Engineer: The starting design is a nanobody against the eukaryotic ribosomal protein L35Ae.

Target sequence: MATDRLYSKGRVLGYERAMRNQNPNTSLIQVEGVQTTKDAQFYLGKRIAYVYRAKREVNGSKIRVIWGRIARTHGTNGVVKARFRNNLPPKSFGASVRIVSSQGT

Starting nanobody: QVQLQESGGGLVQAGGSLRLSCKASGIAFSKYIMTWYRQAPGKERELVALINTQGRGTTVDSVKGRFTISRDNVQNTVYLEMNNLKPEDTAVYYCNALNVDADERYWGQGTQVTVSS

Folding the sequences together gives this model.
């Protein structure tokens, strides 16, 4: 890598599908630079953040974060399942998420 | 047999425009998330734009307002319309198809885009 990062990046692909419907409790994430399940396993249990800008300030900031954790790998193509403390909004498709490279528990 | 064939690349002056196409065969195209990646010399491949199965497209911040992704499920083709091109957009552009439910991912061979100053 040309630079070190404090976090890795991912992209929201949508909700997990359950039968005929989507399951909004679980979001599918493409971890950037990861193409295999073996490499994706490194990210299991890591915290993940969806960061967005709201219209209204709370505690002096318009920046909001929905925290979650990477729960499982999904398939063989570098996709992971993440469970967020609050369901991501549907407009989150394609949004960048941040995966914390050190555990914070 | 699955094939993704990119086209529309070439040499263009800075400020110019190009439209990339990626035609898919051998897949149920409407079920795939389509993504454009690019790789500049000496750099890692990076995501540029993606479009979901329902036609909602998104681009990364570095090309926001200049690039637009779209799809035509009748022609089995995804497009990347690139406007106001800059020398830093010079790269090989790759088409990627992902069906998360079927656990299938395919790559195209790439098309060269070169933006001269």
């Amino acid at each position: 890598m040309a630079t070190d990062r404090l976090y890795s990046k991912g992209r929201v692909l949508g909700y997990e599908r359950a039968m005929r419907n989507q399951n909004p409790n679980t979001s599918l994430i493409q971890v950037e630079g990861v193409q295999t399940t073996k490499d994706a396993q490194f990210y299991l249990g890591k915290r993940i953040a969806y960061v967005y800008r709201a219209k209204r300030e709370v505690n002096g900031s318009k920046i909001r974060v929905i925290w979650g954790r990477i729960a499982r790998t999904h398939g063989t193509n570098g996709v992971v399942k993440a469970r967020f403390r609050n369901n991501l909004p549907p407009k989150s498709f394609g949004a960048s998420v941040r995966i914390v490279s050190s555990q914070g528990t | 047999q699955v094939q993704l064939q990119e086209s529309g690349g070439g040499l263009v002056q800075a400020g110019g425009s190009l439209r990339l196409s990626c035609k898919a065969s051998g897949i149920a195209f409407s079920k795939y998330i389509m993504t454009w990646y690019r790789q500049a010399p000496g750099k890692e491949r990076e995501l540029v734009a993606l479009i979901n199965t329902q036609g909602r497209g998104t681009t990364v911040d570095s090309v926001k307002g200049r690039f637009t992704i779209s799809r035509d499920n009748v022609q089995n083709t995804v497009y990347l319309e690139m406007n106001n091109l800059k020398p830093e957009d010079t790269a090989v552009y790759y088409c990627n198809a992902l069906n998360v439910d079927a656990d299938e991912r395919y790559w195209g061979q790439g098309t060269q885009v070169t933006v001269s100053s």

How does it sit, numbering each chain sequentially rather than by an antibody scheme?

Analyst: The structures and outcomes here are all computed, with no lab measurement behind them. The nanobody's Ile33, Leu50, Asn52 and Arg56 gather around the target's loop residue Phe93, whose backbone accepts a hydrogen bond from Thr58. In CDR3, Val100 rests on target Leu28 and His74, Asp101 forms a salt bridge with target Arg17, and Asp103 and Arg105 hydrogen-bond to the target loop containing Asn77.

Engineer: Consider asparagine 52 to serine, in CDR2. Does it raise, lower or preserve binding?

Analyst: It lowers predicted binding. Asn52 lies against the target's Phe93, and with serine the complex has no reliable placement. The smaller side chain may cover too little of that ring. The starting design remains the incumbent, our best so far.

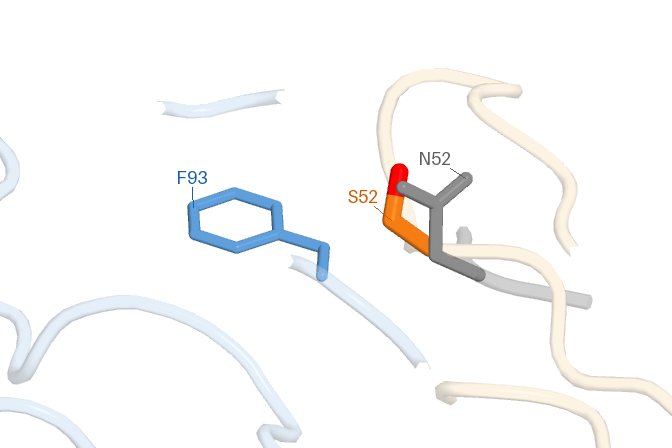
Asparagine 52 to serine beside target Phe93, with the old side chain gray, the new one orange and target residues blue. Throughout, dashed lines are the polar contacts of just the one model drawn; the discussion ignores those that don't recur across predictions.

Engineer: Is arginine 56 to isoleucine, also in CDR2, a favourable change?

Analyst: No, it is predicted to be strongly unfavourable. Arg56 also leans on target Phe93, and without it the model finds no convincing docking. Arginine's long chain and flat, charged tip suit an aromatic ring, and a short branched residue probably cannot replace them.

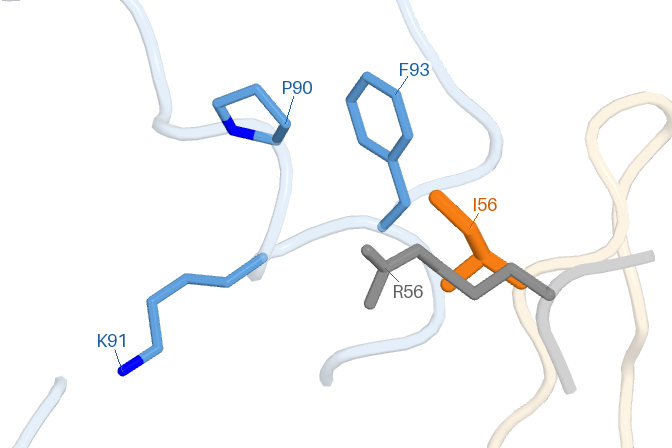
Arginine 56 to isoleucine, with target Pro90, Lys91 and Phe93.

Engineer: Might the aspartate 101 to tyrosine variant, in CDR3, bind more poorly?

Analyst: No, it is expected to bind better, and it becomes the incumbent. The salt bridge to target Arg17 goes, but tyrosine still lies along that arginine, reaches Leu28 and hydrogen-bonds to the backbone of Tyr15. Elsewhere, the nanobody's Arg105 gains a hydrogen bond to target Gln35, while Val100 stops packing against target His74. The broader fit seems worth more than the charge pair.

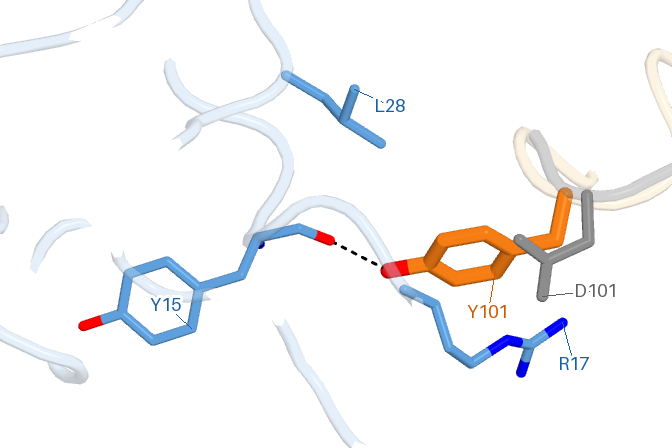
Aspartate 101 to tyrosine, with target Tyr15, Arg17 and Leu28.

Engineer: What does glutamate 104 to glutamine do to binding?

Analyst: It leaves predicted binding about the same, so the incumbent stays. Either side chain at this CDR3 position only grazes the target's Asn77, which is probably why removing the charge matters little.

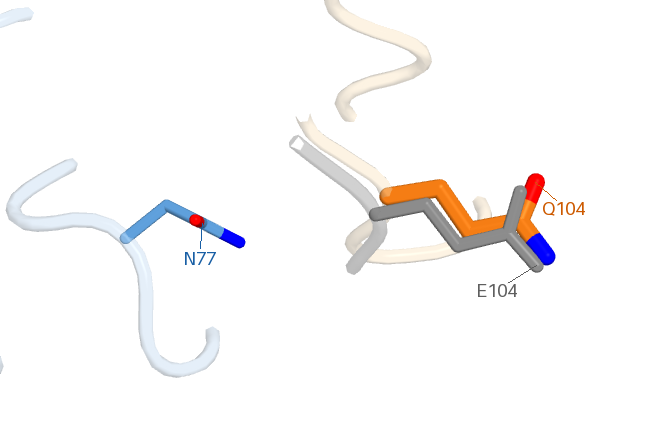
Glutamate 104 to glutamine, near target Asn77.

Engineer: Would asparagine 52 to valine be a favourable mutation?

Analyst: Yes, the prediction is favourable, and Val52 joins Tyr101 in the incumbent. Valine keeps the contact with target Phe93, and a compact nonpolar group plausibly suits that ring better than asparagine or serine. Its neighbours gain hydrogen bonds too: Arg56 to the backbone of target Pro90, and Thr58 to target Arg11 and the Gly94 backbone.

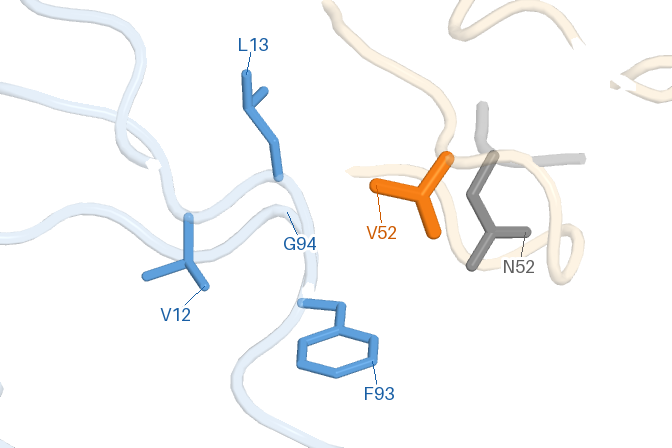
Asparagine 52 to valine, with target Val12, Leu13, Phe93 and Gly94.

Engineer: Might tyrosine 101 to methionine, together with arginine 105 to isoleucine, weaken binding?

Analyst: Yes, much poorer binding is expected, and the pair is dropped. No trustworthy arrangement emerges. Neither new side chain can reproduce the old hydrogen bonds, from Tyr101 to the backbone of target Tyr15 and from Arg105 to target Gln30 and the Asn77 backbone. Because the mutations arrive together, neither can be assigned the loss.

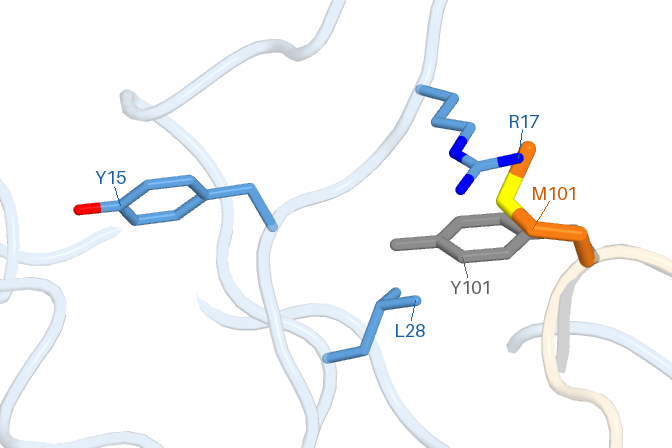
Tyrosine 101 to methionine, laid onto the earlier design's pose, with target Tyr15, Arg17 and Leu28.

Engineer: Take threonine 58 to valine, in CDR2. Does binding rise, fall or hold?

Analyst: It falls in the prediction, so Thr58 stays. Valine has nearly the same shape and still touches target Gly94, but it lacks the hydroxyl, and the hydrogen bonds to target Arg11 and the Gly94 backbone disappear. Arg56 also loses its bond to target Pro90. That points to the hydroxyl as the useful part.

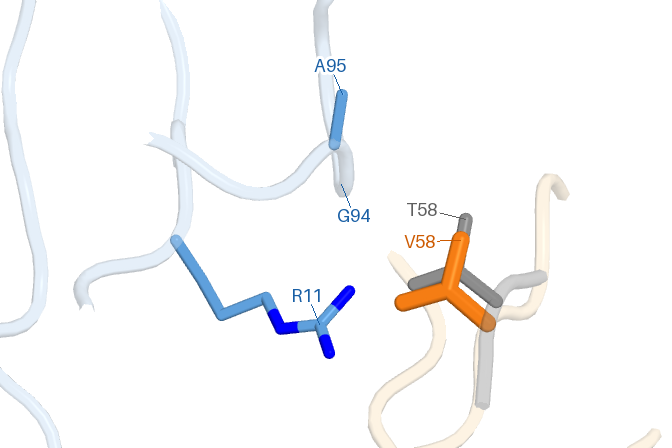
Threonine 58 to valine, with target Arg11, Gly94 and Ala95.

Engineer: Could you say whether leucine 50 to phenylalanine helps?

Analyst: It is computed to be very unfavourable. In the incumbent, this CDR2 leucine sits against Arg11 on a target strand, whereas the variant cannot be placed with confidence. A larger, rigid ring may not fit there, so leucine is retained.

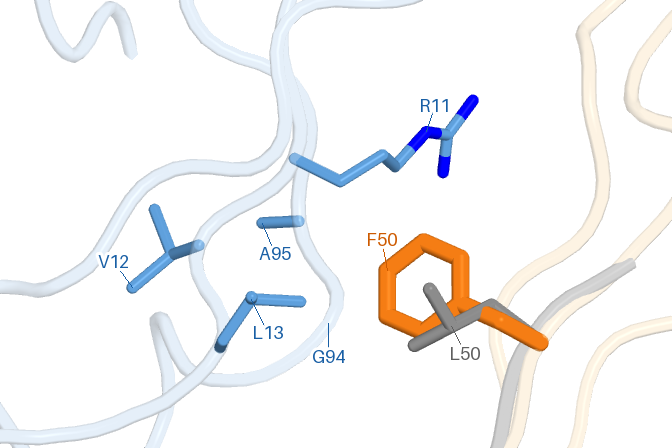
Leucine 50 to phenylalanine, laid onto the earlier design's pose, with target Arg11, Val12, Leu13, Gly94 and Ala95.

Engineer: Should we expect poorer binding from valine 100 to threonine, in CDR3?

Analyst: Yes, poorer binding is predicted, and valine stays. Threonine keeps both the packing on target Leu28 and the backbone hydrogen bond to target His74. However, Tyr101 slips off that leucine, and Arg56 loses its bond to target Pro90. A hydroxyl is probably less welcome than a methyl beside this nonpolar patch.

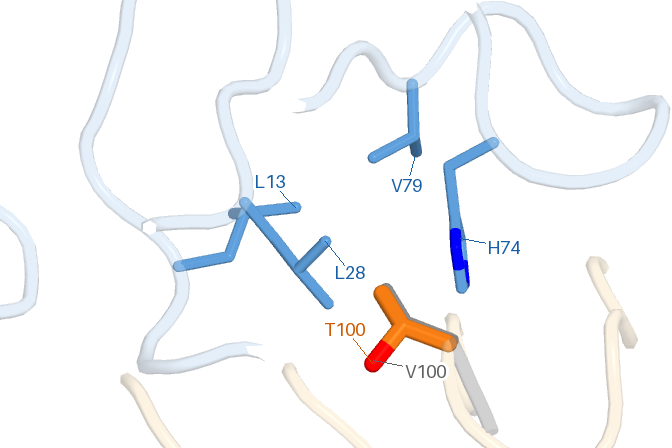
Valine 100 to threonine, with target Leu13, Leu28, His74 and Val79.

Engineer: Consider arginine 105 to glutamate. Which way does binding move?

Analyst: Down, according to the model, so the incumbent stands. Glutamate still touches target Asn77 but lacks arginine's hydrogen bonds to target Gln30 and the Asn77 backbone. Asp103 also loses its backbone bond to that asparagine. The cost could lie in those bonds or in adding a negative charge near the nanobody's own Asp103 and Glu104.

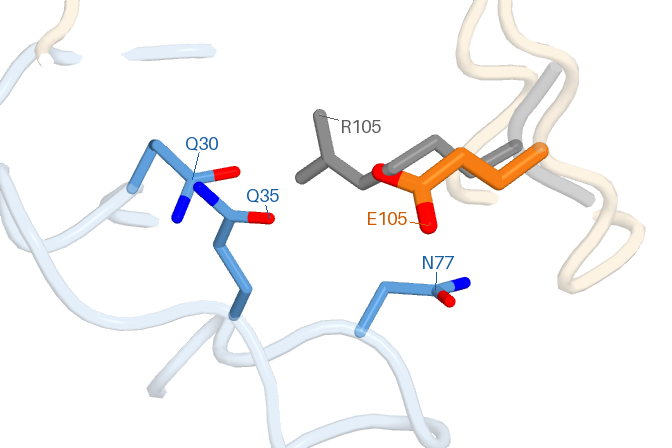
Arginine 105 to glutamate, with target Gln30, Gln35 and Asn77.

Engineer: Is threonine 59 to aspartate, in CDR2, favourable?

Analyst: It is predicted to be neutral and is not carried forward. Thr59 only brushes target Arg11. Asp59 hydrogen-bonds to that arginine, but through its backbone, with no salt bridge from the new charge. Meanwhile, Arg56 loses its bond to target Pro90. The side chain at 59 appears to contribute little.

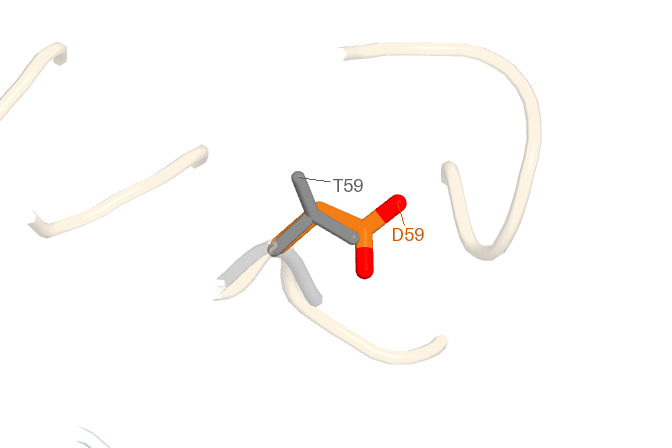
Threonine 59 to aspartate, with no target residue close enough to be drawn.

Engineer: Might leucine 98 to valine, in CDR3, bind more poorly?

Analyst: Yes, far poorer binding is expected, so leucine stays. Leu98 reaches the target's Asn77, while valine makes no lasting contact with the target. Asp103 loses its backbone bond to Asn77 as well, and Arg56 its bond to target Pro90. Both side chains are nonpolar, so length seems to matter here.

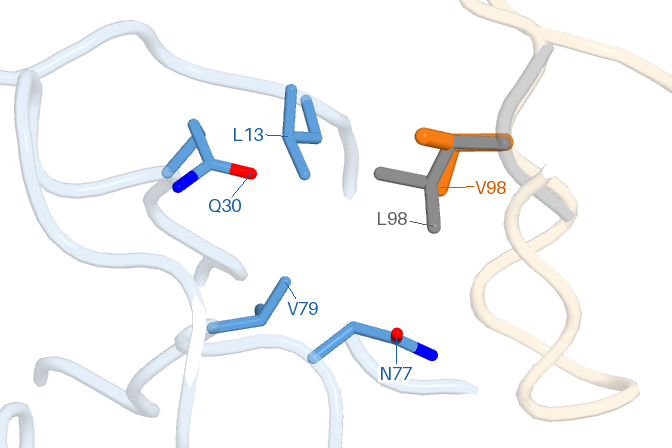
Leucine 98 to valine, with target Leu13, Gln30, Asn77 and Val79.

Engineer: Does valine 52 to tyrosine raise, lower or preserve binding?

Analyst: It sharply lowers predicted binding, and Val52 remains. Valine's contact with target Phe93 gives way to a complex with no dependable orientation. Taken with serine and asparagine, this suggests a confined space that suits a modest nonpolar side chain and has no room for another ring.

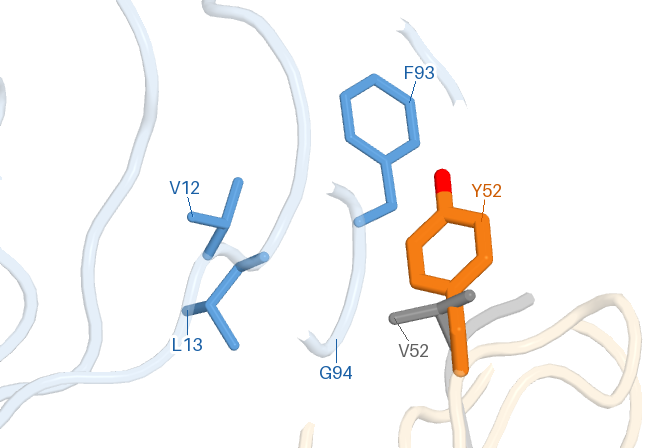
Valine 52 to tyrosine, with target Val12, Leu13, Phe93 and Gly94.

Engineer: Are threonine 58 to serine and arginine 105 to serine favourable together?

Analyst: Yes, the pair is predicted to be favourable, and both enter the incumbent. Ser58 keeps the hydrogen bonds to target Arg11 and the Gly94 backbone, though it packs less against that glycine. Ser105 touches target Asn77 but gives up arginine's hydrogen bonds, and Asp103 loses its backbone bond to Asn77.

These contacts don't explain the gain, and neither mutation can be credited alone. Glutamate at 105 loses the same bonds, so its trouble may lie more in its charge or size.

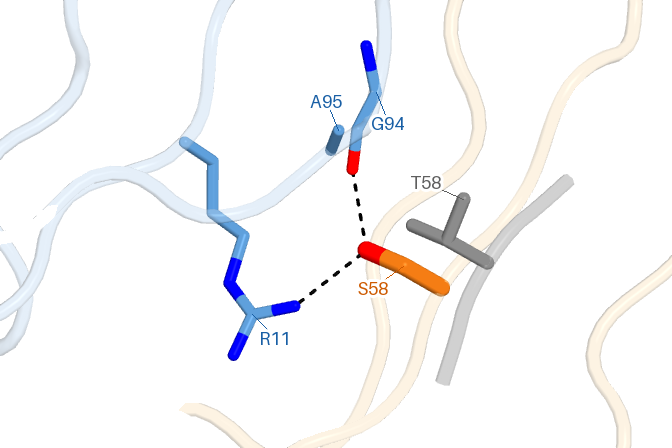
Threonine 58 to serine, with target Arg11, Gly94 and Ala95.

Engineer: Might tyrosine 101 to glutamate weaken binding?

Analyst: Yes, weaker binding is expected, and tyrosine stays. Glutamate restores a salt bridge with target Arg17 but forfeits the packing on Leu28 and the bond to the Tyr15 backbone. Val100 also trades contact with target Val79 for His74. As with aspartate, charge pairing appears to offer less than tyrosine's ring and hydroxyl.

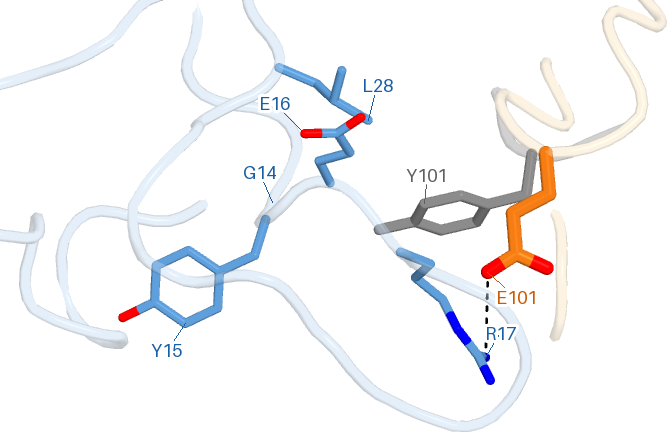
Tyrosine 101 to glutamate, with target Gly14, Tyr15, Glu16, Arg17 and Leu28.

Engineer: Consider leucine 98 to aspartate. What happens to binding?

Analyst: Predicted binding drops steeply, and the incumbent is unchanged. Leucine lies against target Asn77, but with aspartate no credible complex is found. Like valine, aspartate is shorter, and it may also bring a charge too close to the target's nonpolar Leu13 and Val79.

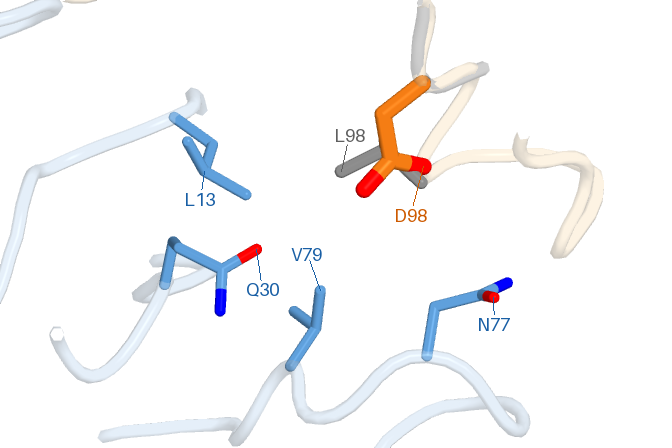
Leucine 98 to aspartate, laid onto the earlier design's pose, with target Leu13, Gln30, Asn77 and Val79.

Engineer: Is aspartate 103 to leucine, in CDR3, a favourable change?

Analyst: No, it is modelled as highly unfavourable, so Asp103 stays. Aspartate hydrogen-bonds to the target's Thr76, at both backbone and side chain, and to Asn77. Leucine merely rests on target His74 and Gly75. Ser105 picks up a bond to target Asn77, but that apparently cannot replace the carboxylate's hold on this polar loop.

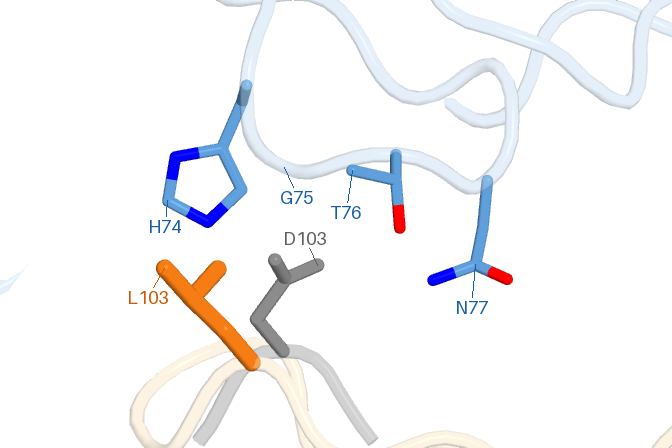
Aspartate 103 to leucine, with target His74, Gly75, Thr76 and Asn77.

Engineer: Which design comes out best overall?

Analyst: The one carrying asparagine 52 to valine, threonine 58 to serine, aspartate 101 to tyrosine and arginine 105 to serine. It is predicted to bind far better than the start, with a confidently modelled interface.

Final nanobody: QVQLQESGGGLVQAGGSLRLSCKASGIAFSKYIMTWYRQAPGKERELVALIVTQGRGSTVDSVKGRFTISRDNVQNTVYLEMNNLKPEDTAVYYCNALNVYADESYWGQGTQVTVSS

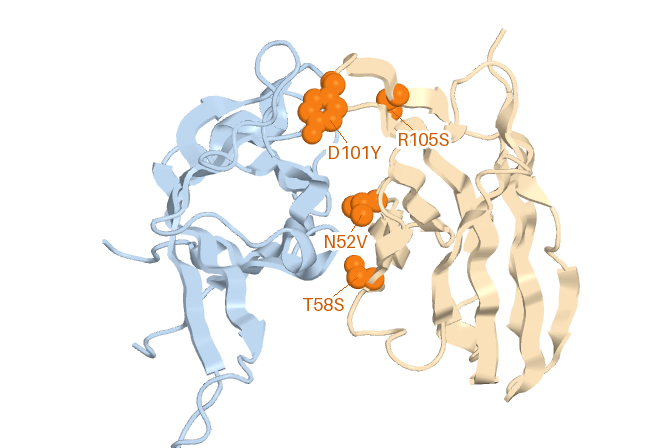
The whole final complex, with the target pale blue, the nanobody pale orange and side chains that differ from the start as orange spheres.

Engineer: So what does this target want from a binder?

Analyst: Around the target's Phe93 and Arg11, the predictions favour compact nonpolar packing from Val52 and Leu50, the long side chain of Arg56, and a hydroxyl at 58. On the CDR3 side, they favour nonpolar Val100 against target Leu28 and Val79, and Tyr101 spanning target Tyr15, Arg17 and Leu28. The target loop containing Thr76 and Asn77 is best served by Asp103's hydrogen bonds and Leu98's reach.

Nanobody positions 59 and 104 look tolerant, and serine works at 105, at least alongside Ser58. The predictions argue against aromatic bulk at 50 or 52, serine at 52, shorter side chains at 56 or 98, a hydroxyl at 100, acids at 101 or 105, and nonpolar replacements for the hydrogen-bonding groups at 58 and 103.